The target was RlpA, an endolytic peptidoglycan transglycosylase from Gammaproteobacteria that cleaves glycan strands in the cell wall. Its binding site consisted largely of loops, bordered by strands and a short helical stretch, with aromatic and aliphatic side chains lying among basic ones.

Target sequence: MKKLIILMTYAGSLVFTGLPSVALAEETGIAAYYSNVFQGRKTACGDRYDKDALTAAHNTYPCGTQVRVTNLENNRSVIVTVNDRGPSTPGRIIDLSHRAAQELGYLKKGLARVKVEAVSSPEEKP

Starting sequence of the 88-residue helical minibinder: MEEIEKLVKELEEAAEKGEMEFSDLEAAVELMREEKKREDLTEEEREELKRLFKKMKKILKKVIKKEEDPLFKWSLKQQLKLLKKAEK

All structures came from computer models, and every effect on binding was predicted by scoring the modelled interface, with nothing measured.

The starting binder engaged RlpA mainly through two helices. On helix 2, Ala27, Glu30 and Leu31 gathered around the target's Phe38, while Glu26 and Glu34 paired with its Arg92 and Arg41. On helix 4, Leu71 and Phe72 met the target's Leu111, and Trp74 and Gln78 its Thr89. Each step made substitutions in the binder and was compared with the parent sequence, the best design up to that point.

## Step 1: Ala27→Pro

With Ala27→Pro, the binder scored below the parent sequence. The alanine's methyl group had rested against the target's Phe38, whereas the proline variant could not be placed on RlpA with confidence. Proline lacks the amide hydrogen needed within a helix and may have distorted helix 2 at this contact.

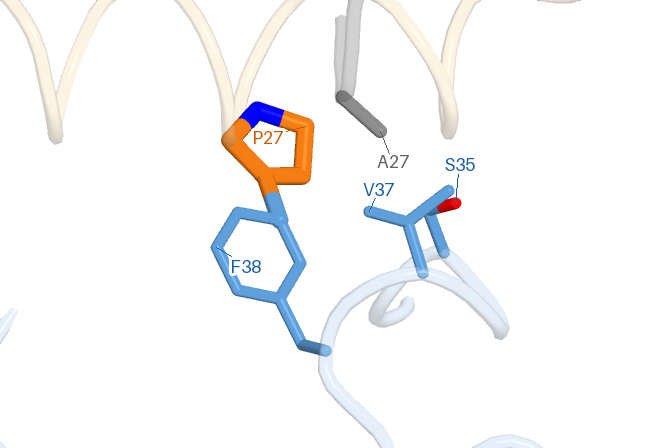
Ala27→Pro near the target's Ser35, Val37 and Phe38, with the old side chain gray, the new one orange and target residues blue. Each close-up shows one of several predicted models, with close polar atoms joined by dashes; the text follows the consensus of the predictions, so the two can differ.

## Step 2: Leu31→His

Leu31→His was predicted to diminish binding. Leucine had offered another nonpolar surface to the target's Phe38, and with histidine no reliable binding arrangement emerged. A polar imidazole was probably a poor replacement beside that phenyl ring.

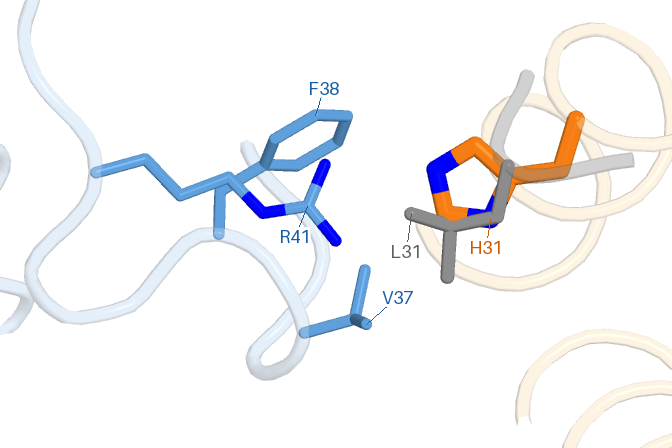
Leu31→His beside the target's Val37, Phe38 and Arg41.

## Step 3: Glu3→Asn, Ser23→Thr and Glu34→Leu

The combination of Glu3→Asn, Ser23→Thr and Glu34→Leu was inferior by the score. In the parent sequence, Glu3 had grazed the target's Val37, Ser23 had lain against its Tyr33 and Ser35, and Glu34 had formed a salt bridge with its Arg41. The variant's position was uncertain. Losing the charge pair or branching the side chain at 23 could each have contributed.

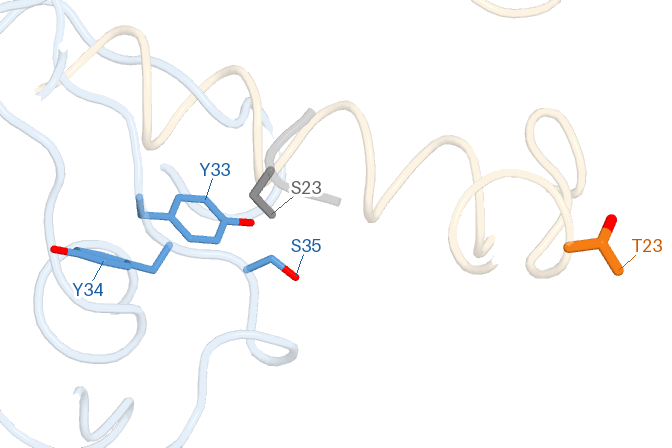
Ser23→Thr by the target's Tyr33, Tyr34 and Ser35, with the variant laid onto the earlier design's pose.

## Step 4: Gln78→His

Predicted binding was stronger after Gln78→His. On helix 4, glutamine had touched the target's Thr89, and histidine reached both Thr89 and Pro90. Flat rings often lie well against proline, which may explain the gain. His78 entered the parent sequence.

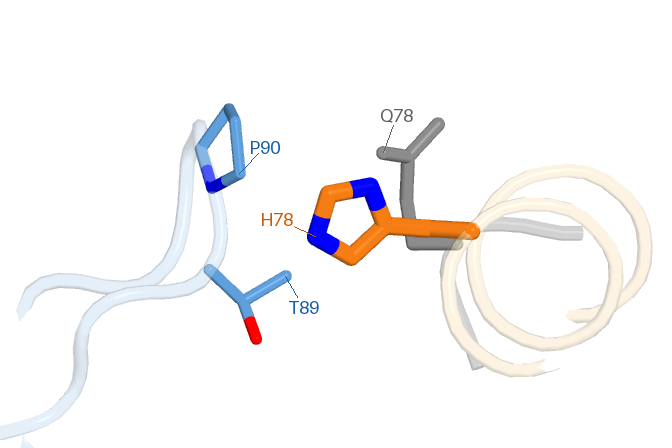
Gln78→His next to the target's Thr89 and Pro90.

## Step 5: Ala27→Val

Ala27→Val scored far below the parent sequence, now carrying His78. Alanine's contact with the target's Phe38 gave way to a complex that could not be modelled confidently. Valine is nonpolar too, but its two additional methyl groups probably crowded the ring, and its branching suits helices less well.

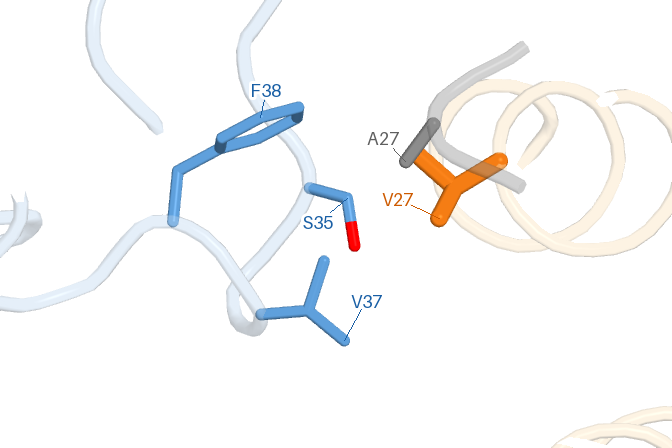
Ala27→Val facing the target's Ser35, Val37 and Phe38.

## Step 6: Ala27→Leu

Ala27→Leu made a much poorer predicted binder. Again, no dependable fit replaced the close approach to the target's Phe38. Since leucine forms helices readily, this result pointed toward a shortage of space.

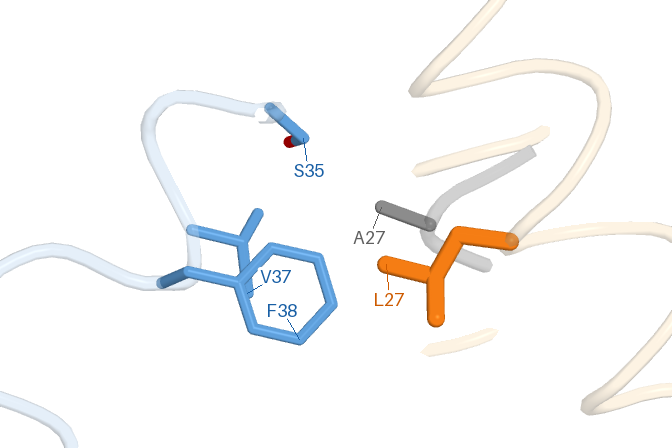
Ala27→Leu with the target's Ser35, Val37 and Phe38.

## Step 7: Ala27→Phe

Ala27→Phe was predicted to diminish binding greatly. Although two phenyl rings can pack well together, this variant found no convincing placement against the target's Phe38. All four replacements were larger than alanine, suggesting that helix 2 passed too close to the target here to admit much beyond a methyl group.

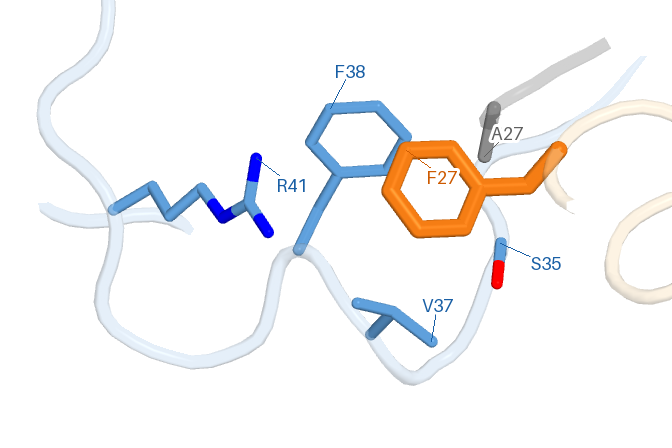
Ala27→Phe among the target's Ser35, Val37, Phe38 and Arg41.

## Step 8: Ser23→Tyr

Ser23→Tyr gave weaker predicted binding. The small serine had nestled against the target's Tyr33 and Ser35, but with tyrosine the binding mode was unresolved. A long aromatic side chain was probably too much for this part of helix 2.

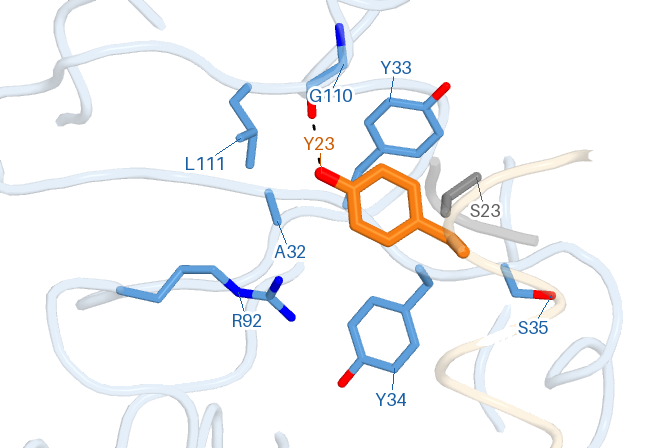
Ser23→Tyr amid target residues including Tyr33, Tyr34, Ser35, Arg92 and Leu111.

## Step 9: Phe72→Tyr

Phe72→Tyr scored about level with the parent sequence. Phenylalanine had lain across the target's Lys109, Gly110 and Leu111. Tyrosine kept the packing on Lys109 and Leu111 and added hydrogen bonds to their backbone. Such bonds replace ones made with water, which may be why they brought no clear advantage. Phe72 was retained.

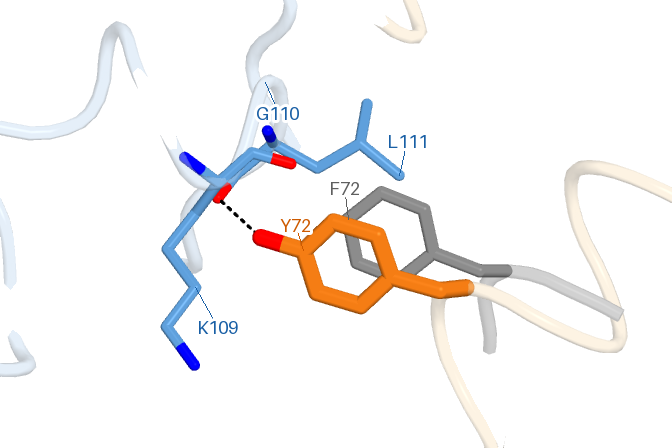
Phe72→Tyr against the target's Lys109, Gly110 and Leu111.

## Step 10: Glu26→Asp, Glu30→Gln and Leu71→Glu

Together, Glu26→Asp, Glu30→Gln and Leu71→Glu were predicted to boost binding. The shorter Asp26 preserved the salt bridge to the target's Arg92. Gln30 hydrogen-bonded to the target's Thr89, where glutamate had only brushed its Phe38. Position 71 left the target's Ile30 and Leu111 to lie against its Lys109, a suitable neighbour for an acid.

The binder also shifted. Phe22 reached the target's Gly110, Trp74 moved from Pro90 to Leu111, and Ser75 bonded to the Lys109 backbone, while Leu7 lost Val37 and Phe72 lost Leu111. No one substitution could be credited, and all three were carried forward.

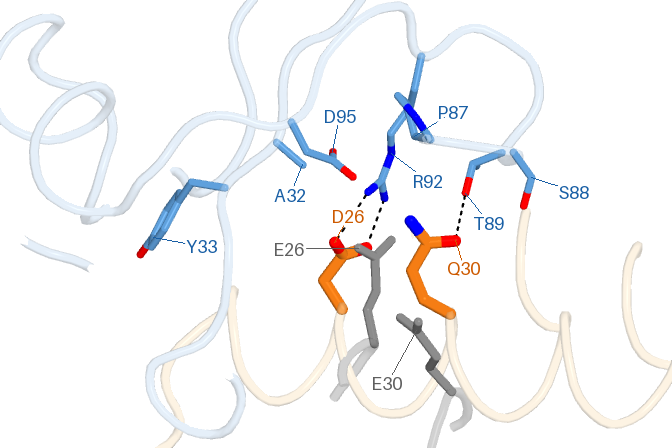
Glu26→Asp and Glu30→Gln near target residues including Tyr33, Ser88, Thr89 and Arg92.

## Step 11: Ser23→Leu, Phe72→Ala and Leu82→Met

A variant bearing Ser23→Leu, Phe72→Ala and Leu82→Met was far inferior by the score. The original residues had contacted the target at Tyr33 and Ser35, at Lys109, and at Thr89, respectively, and the new complex had no trustworthy geometry. Crowding at 23 and removal of the ring at 72 were both plausible causes, but their effects could not be separated.

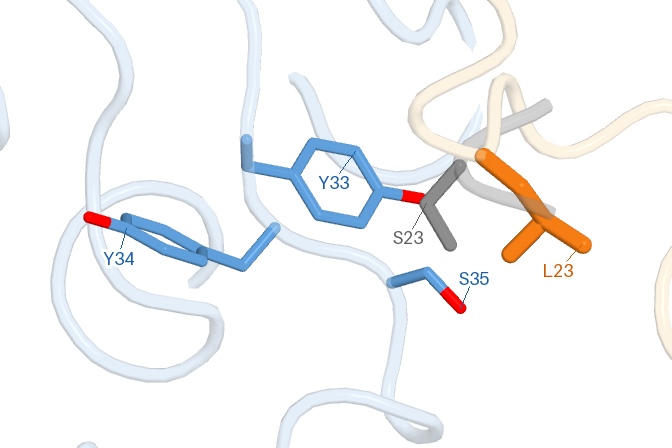
Ser23→Leu beside the target's Tyr33, Tyr34 and Ser35.

## Step 12: Phe22→Gln, Asp26→Tyr and Ser75→Val

Phe22→Gln, Asp26→Tyr and Ser75→Val left predicted binding essentially unchanged. Gln22 only skimmed the target's Gly110 and Leu111, which phenylalanine had covered. Tyr26 gave up the Arg92 salt bridge to pack on the target's Ala32 and Leu111. Val75 could not make serine's bond to the Lys109 backbone, but added the target's Ile30 to its Leu111 contact.

As the binder moved, its Asp69 and Glu71 paired with the target's Arg113 and its Leu7 regained Val37, while the contacts of Glu71 with Lys109, Trp74 with Leu111 and Gln79 with Arg92 disappeared. Gains and losses apparently cancelled, and the parent sequence was kept.

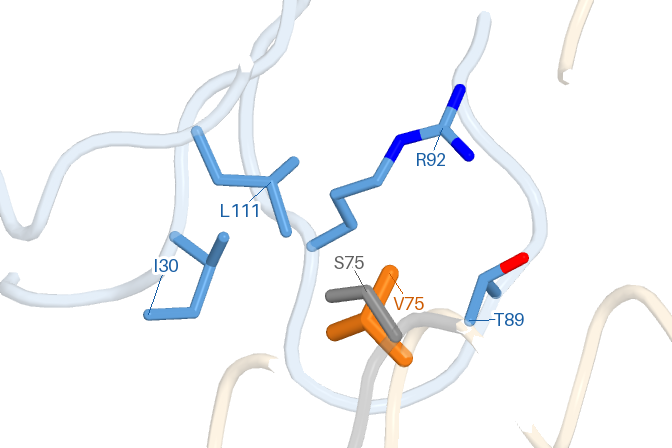
Ser75→Val near the target's Ile30, Thr89, Arg92 and Leu111, with the old binder laid onto the new pose.

## Step 13: His78→Gln

His78→Gln, a return to the starting residue, was superior by the score. Histidine and glutamine both packed against the target's Leu111, so the contacts did not explain the difference. Histidine's earlier advantage had come beside Pro90 and may have lapsed when the binder shifted. Gln78 was restored to the parent sequence.

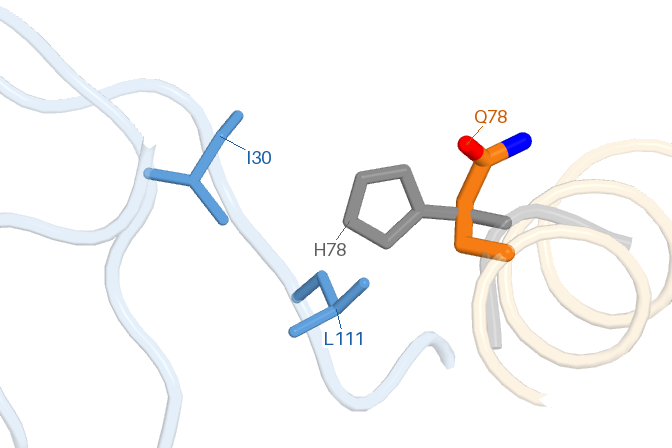
His78→Gln by the target's Ile30 and Leu111.

## Step 14: Phe72→Thr

After Phe72→Thr, predicted binding was much the same. The ring had lain along the target's Lys108 and Lys109, and threonine held only Lys109. The binder's Phe22 gained a contact with that lysine and Glu71 a salt bridge to it, while Trp74 lost touch with it. Resting on flexible lysines, the ring seemed to contribute little that could not be replaced. The substitution was not adopted.

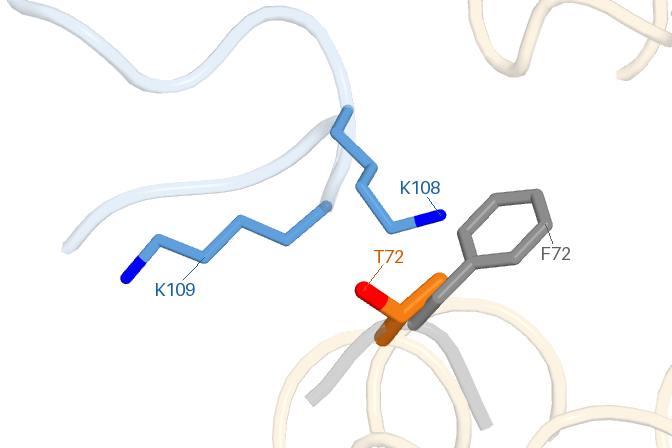
Phe72→Thr alongside the target's Lys108 and Lys109.

## Step 15: Ser75→Gln

Ser75→Gln produced a poorer predicted binder. Glutamine stayed against the target's Leu111 but hydrogen-bonded to Arg92 in place of the Lys109 backbone, and the binder moved. Phe72 gained the target's Leu111, and Trp74 its Pro90 and Gly91. However, the binder's Gln30 and Arg33 both lost hydrogen bonds to Thr89, and Glu71 left Lys109. The longer side chain may have forced a less favorable fit.

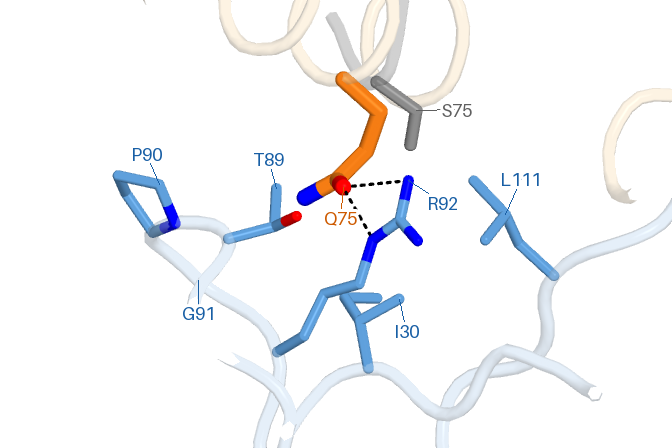
Ser75→Gln among target residues including Thr89, Pro90, Arg92 and Leu111, with the old binder laid onto the new pose.

## Step 16: Ser23→Pro, Glu39→Asp and Leu82→Met

With Ser23→Pro, Glu39→Asp and Leu82→Met, the binder scored above the parent sequence. Pro23 kept serine's contacts with the target's Tyr33 and Ser35. Proline is compact, packs well on aromatic rings and is often tolerated near the start of a helix. Loop position 39 made no lasting target contact with either acid, while Met82 extended leucine's Thr89 contact to the target's Ser88.

The binder settled differently, with Asp69 and Glu71 forming salt bridges to the target's Arg113 and Phe72 reaching its Ile30. Gln30 and Arg33 of the binder released Thr89, and Glu71 left Lys109. The gain belonged to the three substitutions as a set, and all joined the parent sequence.

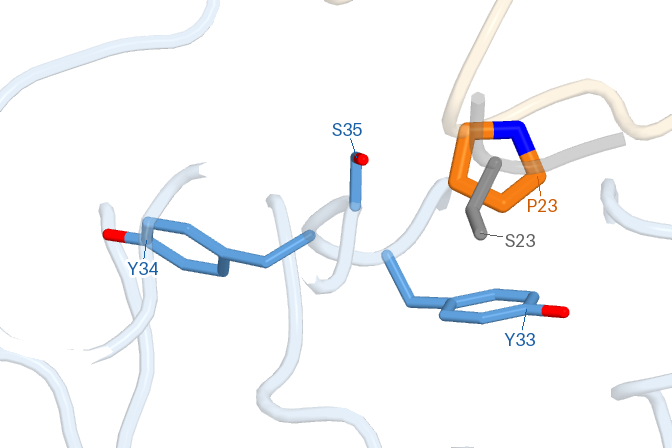
Ser23→Pro against the target's Tyr33, Tyr34 and Ser35.

## Step 17: Gln30→Leu, Leu31→Asp and Phe72→Gln

Predicted binding was far weaker with Gln30→Leu, Leu31→Asp and Phe72→Gln. Gln30 and Leu31 had made only glancing contact with the target's Phe38, and Leu31 with Arg41 as well, whereas Phe72 had packed against its Ile30, Lys109, Leu111 and Ala112. The variant could not be positioned reliably. Making position 72 polar was a likely cost, though an aspartate within helix 2 may also have mattered.

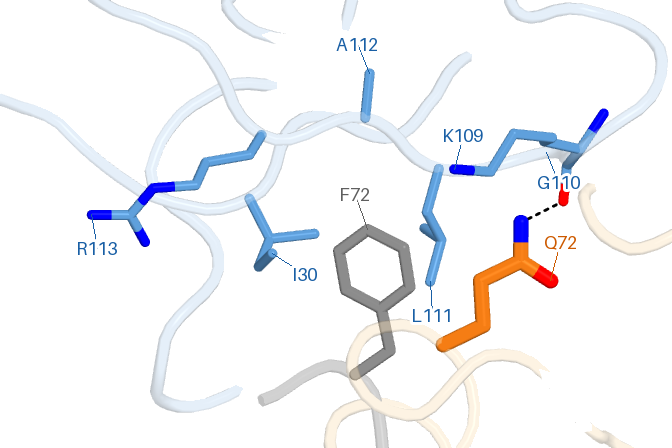
Phe72→Gln amid target residues including Ile30, Lys109, Leu111 and Ala112.

## Step 18: Phe72→Thr

Phe72→Thr, made in the current parent sequence, scored far below it. Threonine kept the target's Leu111 but could not reach its Ile30, Lys109 or Ala112. The binder also lost the salt bridge from Asp69 to Arg113 and the hydrogen bond from Ser75 to the Pro90 backbone. The same substitution had been neutral in step 14, when the ring lay on lysines. Now seated on a largely nonpolar patch, the ring appeared to anchor helix 4.

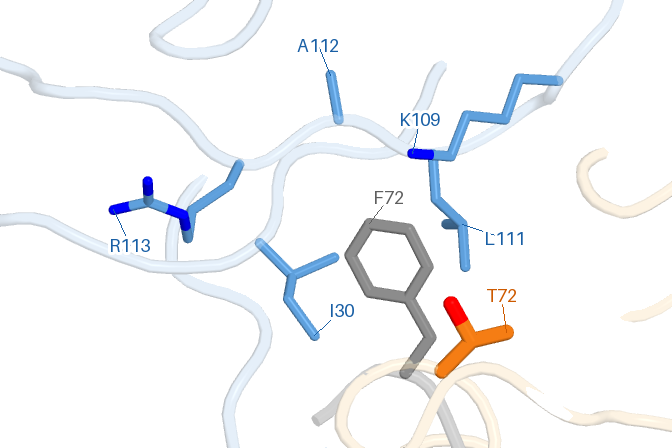
Phe72→Thr with the target's Ile30, Lys109, Leu111, Ala112 and Arg113.

## The resulting design

The best design came from step 16 and differed from the start by Ser23→Pro, Glu26→Asp, Glu30→Gln, Glu39→Asp, Leu71→Glu and Leu82→Met. It was a far better predicted binder than the starting sequence, and its interface was modelled with confidence.

Final sequence: MEEIEKLVKELEEAAEKGEMEFPDLDAAVQLMREEKKRDDLTEEEREELKRLFKKMKKILKKVIKKEEDPEFKWSLKQQLKMLKKAEK

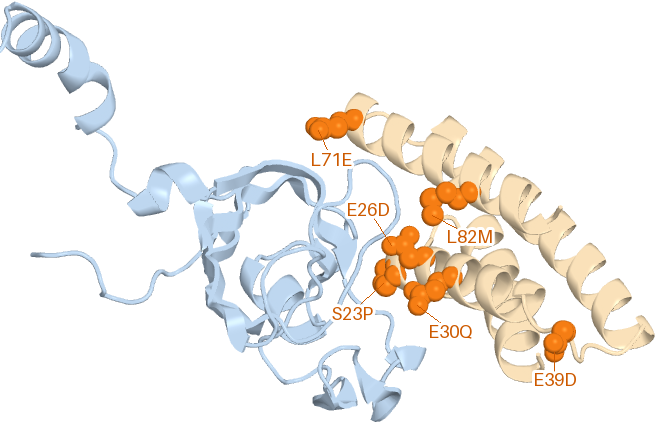
The whole final complex, with the target pale blue, the binder pale orange and side chains that differ from the start as orange spheres.

On helix 2, the predictions favored compact residues where the binder ran closest to RlpA: alanine at 27 against the target's Phe38, and proline or serine at 23 against its Tyr33 and Ser35. Around them, Phe22 covered the target's Gly110 and Leu111, Asp24 hydrogen-bonded to its Ser35, and acids at 26 and 34 paired with its Arg92 and Arg41.

On helix 4, they favored an aromatic ring at 72, seated on the target's Ile30, Leu111 and Ala112, with nearby acids at 69 and 71 meeting its Arg113. The binder's Trp74, Gln78, Gln79 and Met82 covered the target's loop from Ser88 to Pro90, while the small polar Ser75 bonded to the Pro90 backbone and, like Gln79, to Arg92. Several of these roles rested on modelled contacts alone, without a substitution to isolate them.

The predictions argued against anything larger than alanine at 27, bulky side chains at 23, polar replacements for Leu31, glutamine at 75, and removing the ring at 72 once it occupied the nonpolar patch. Preferences at 72 and 78 changed as the binder moved, so each side chain was best judged against the target surface it faced in the current pose.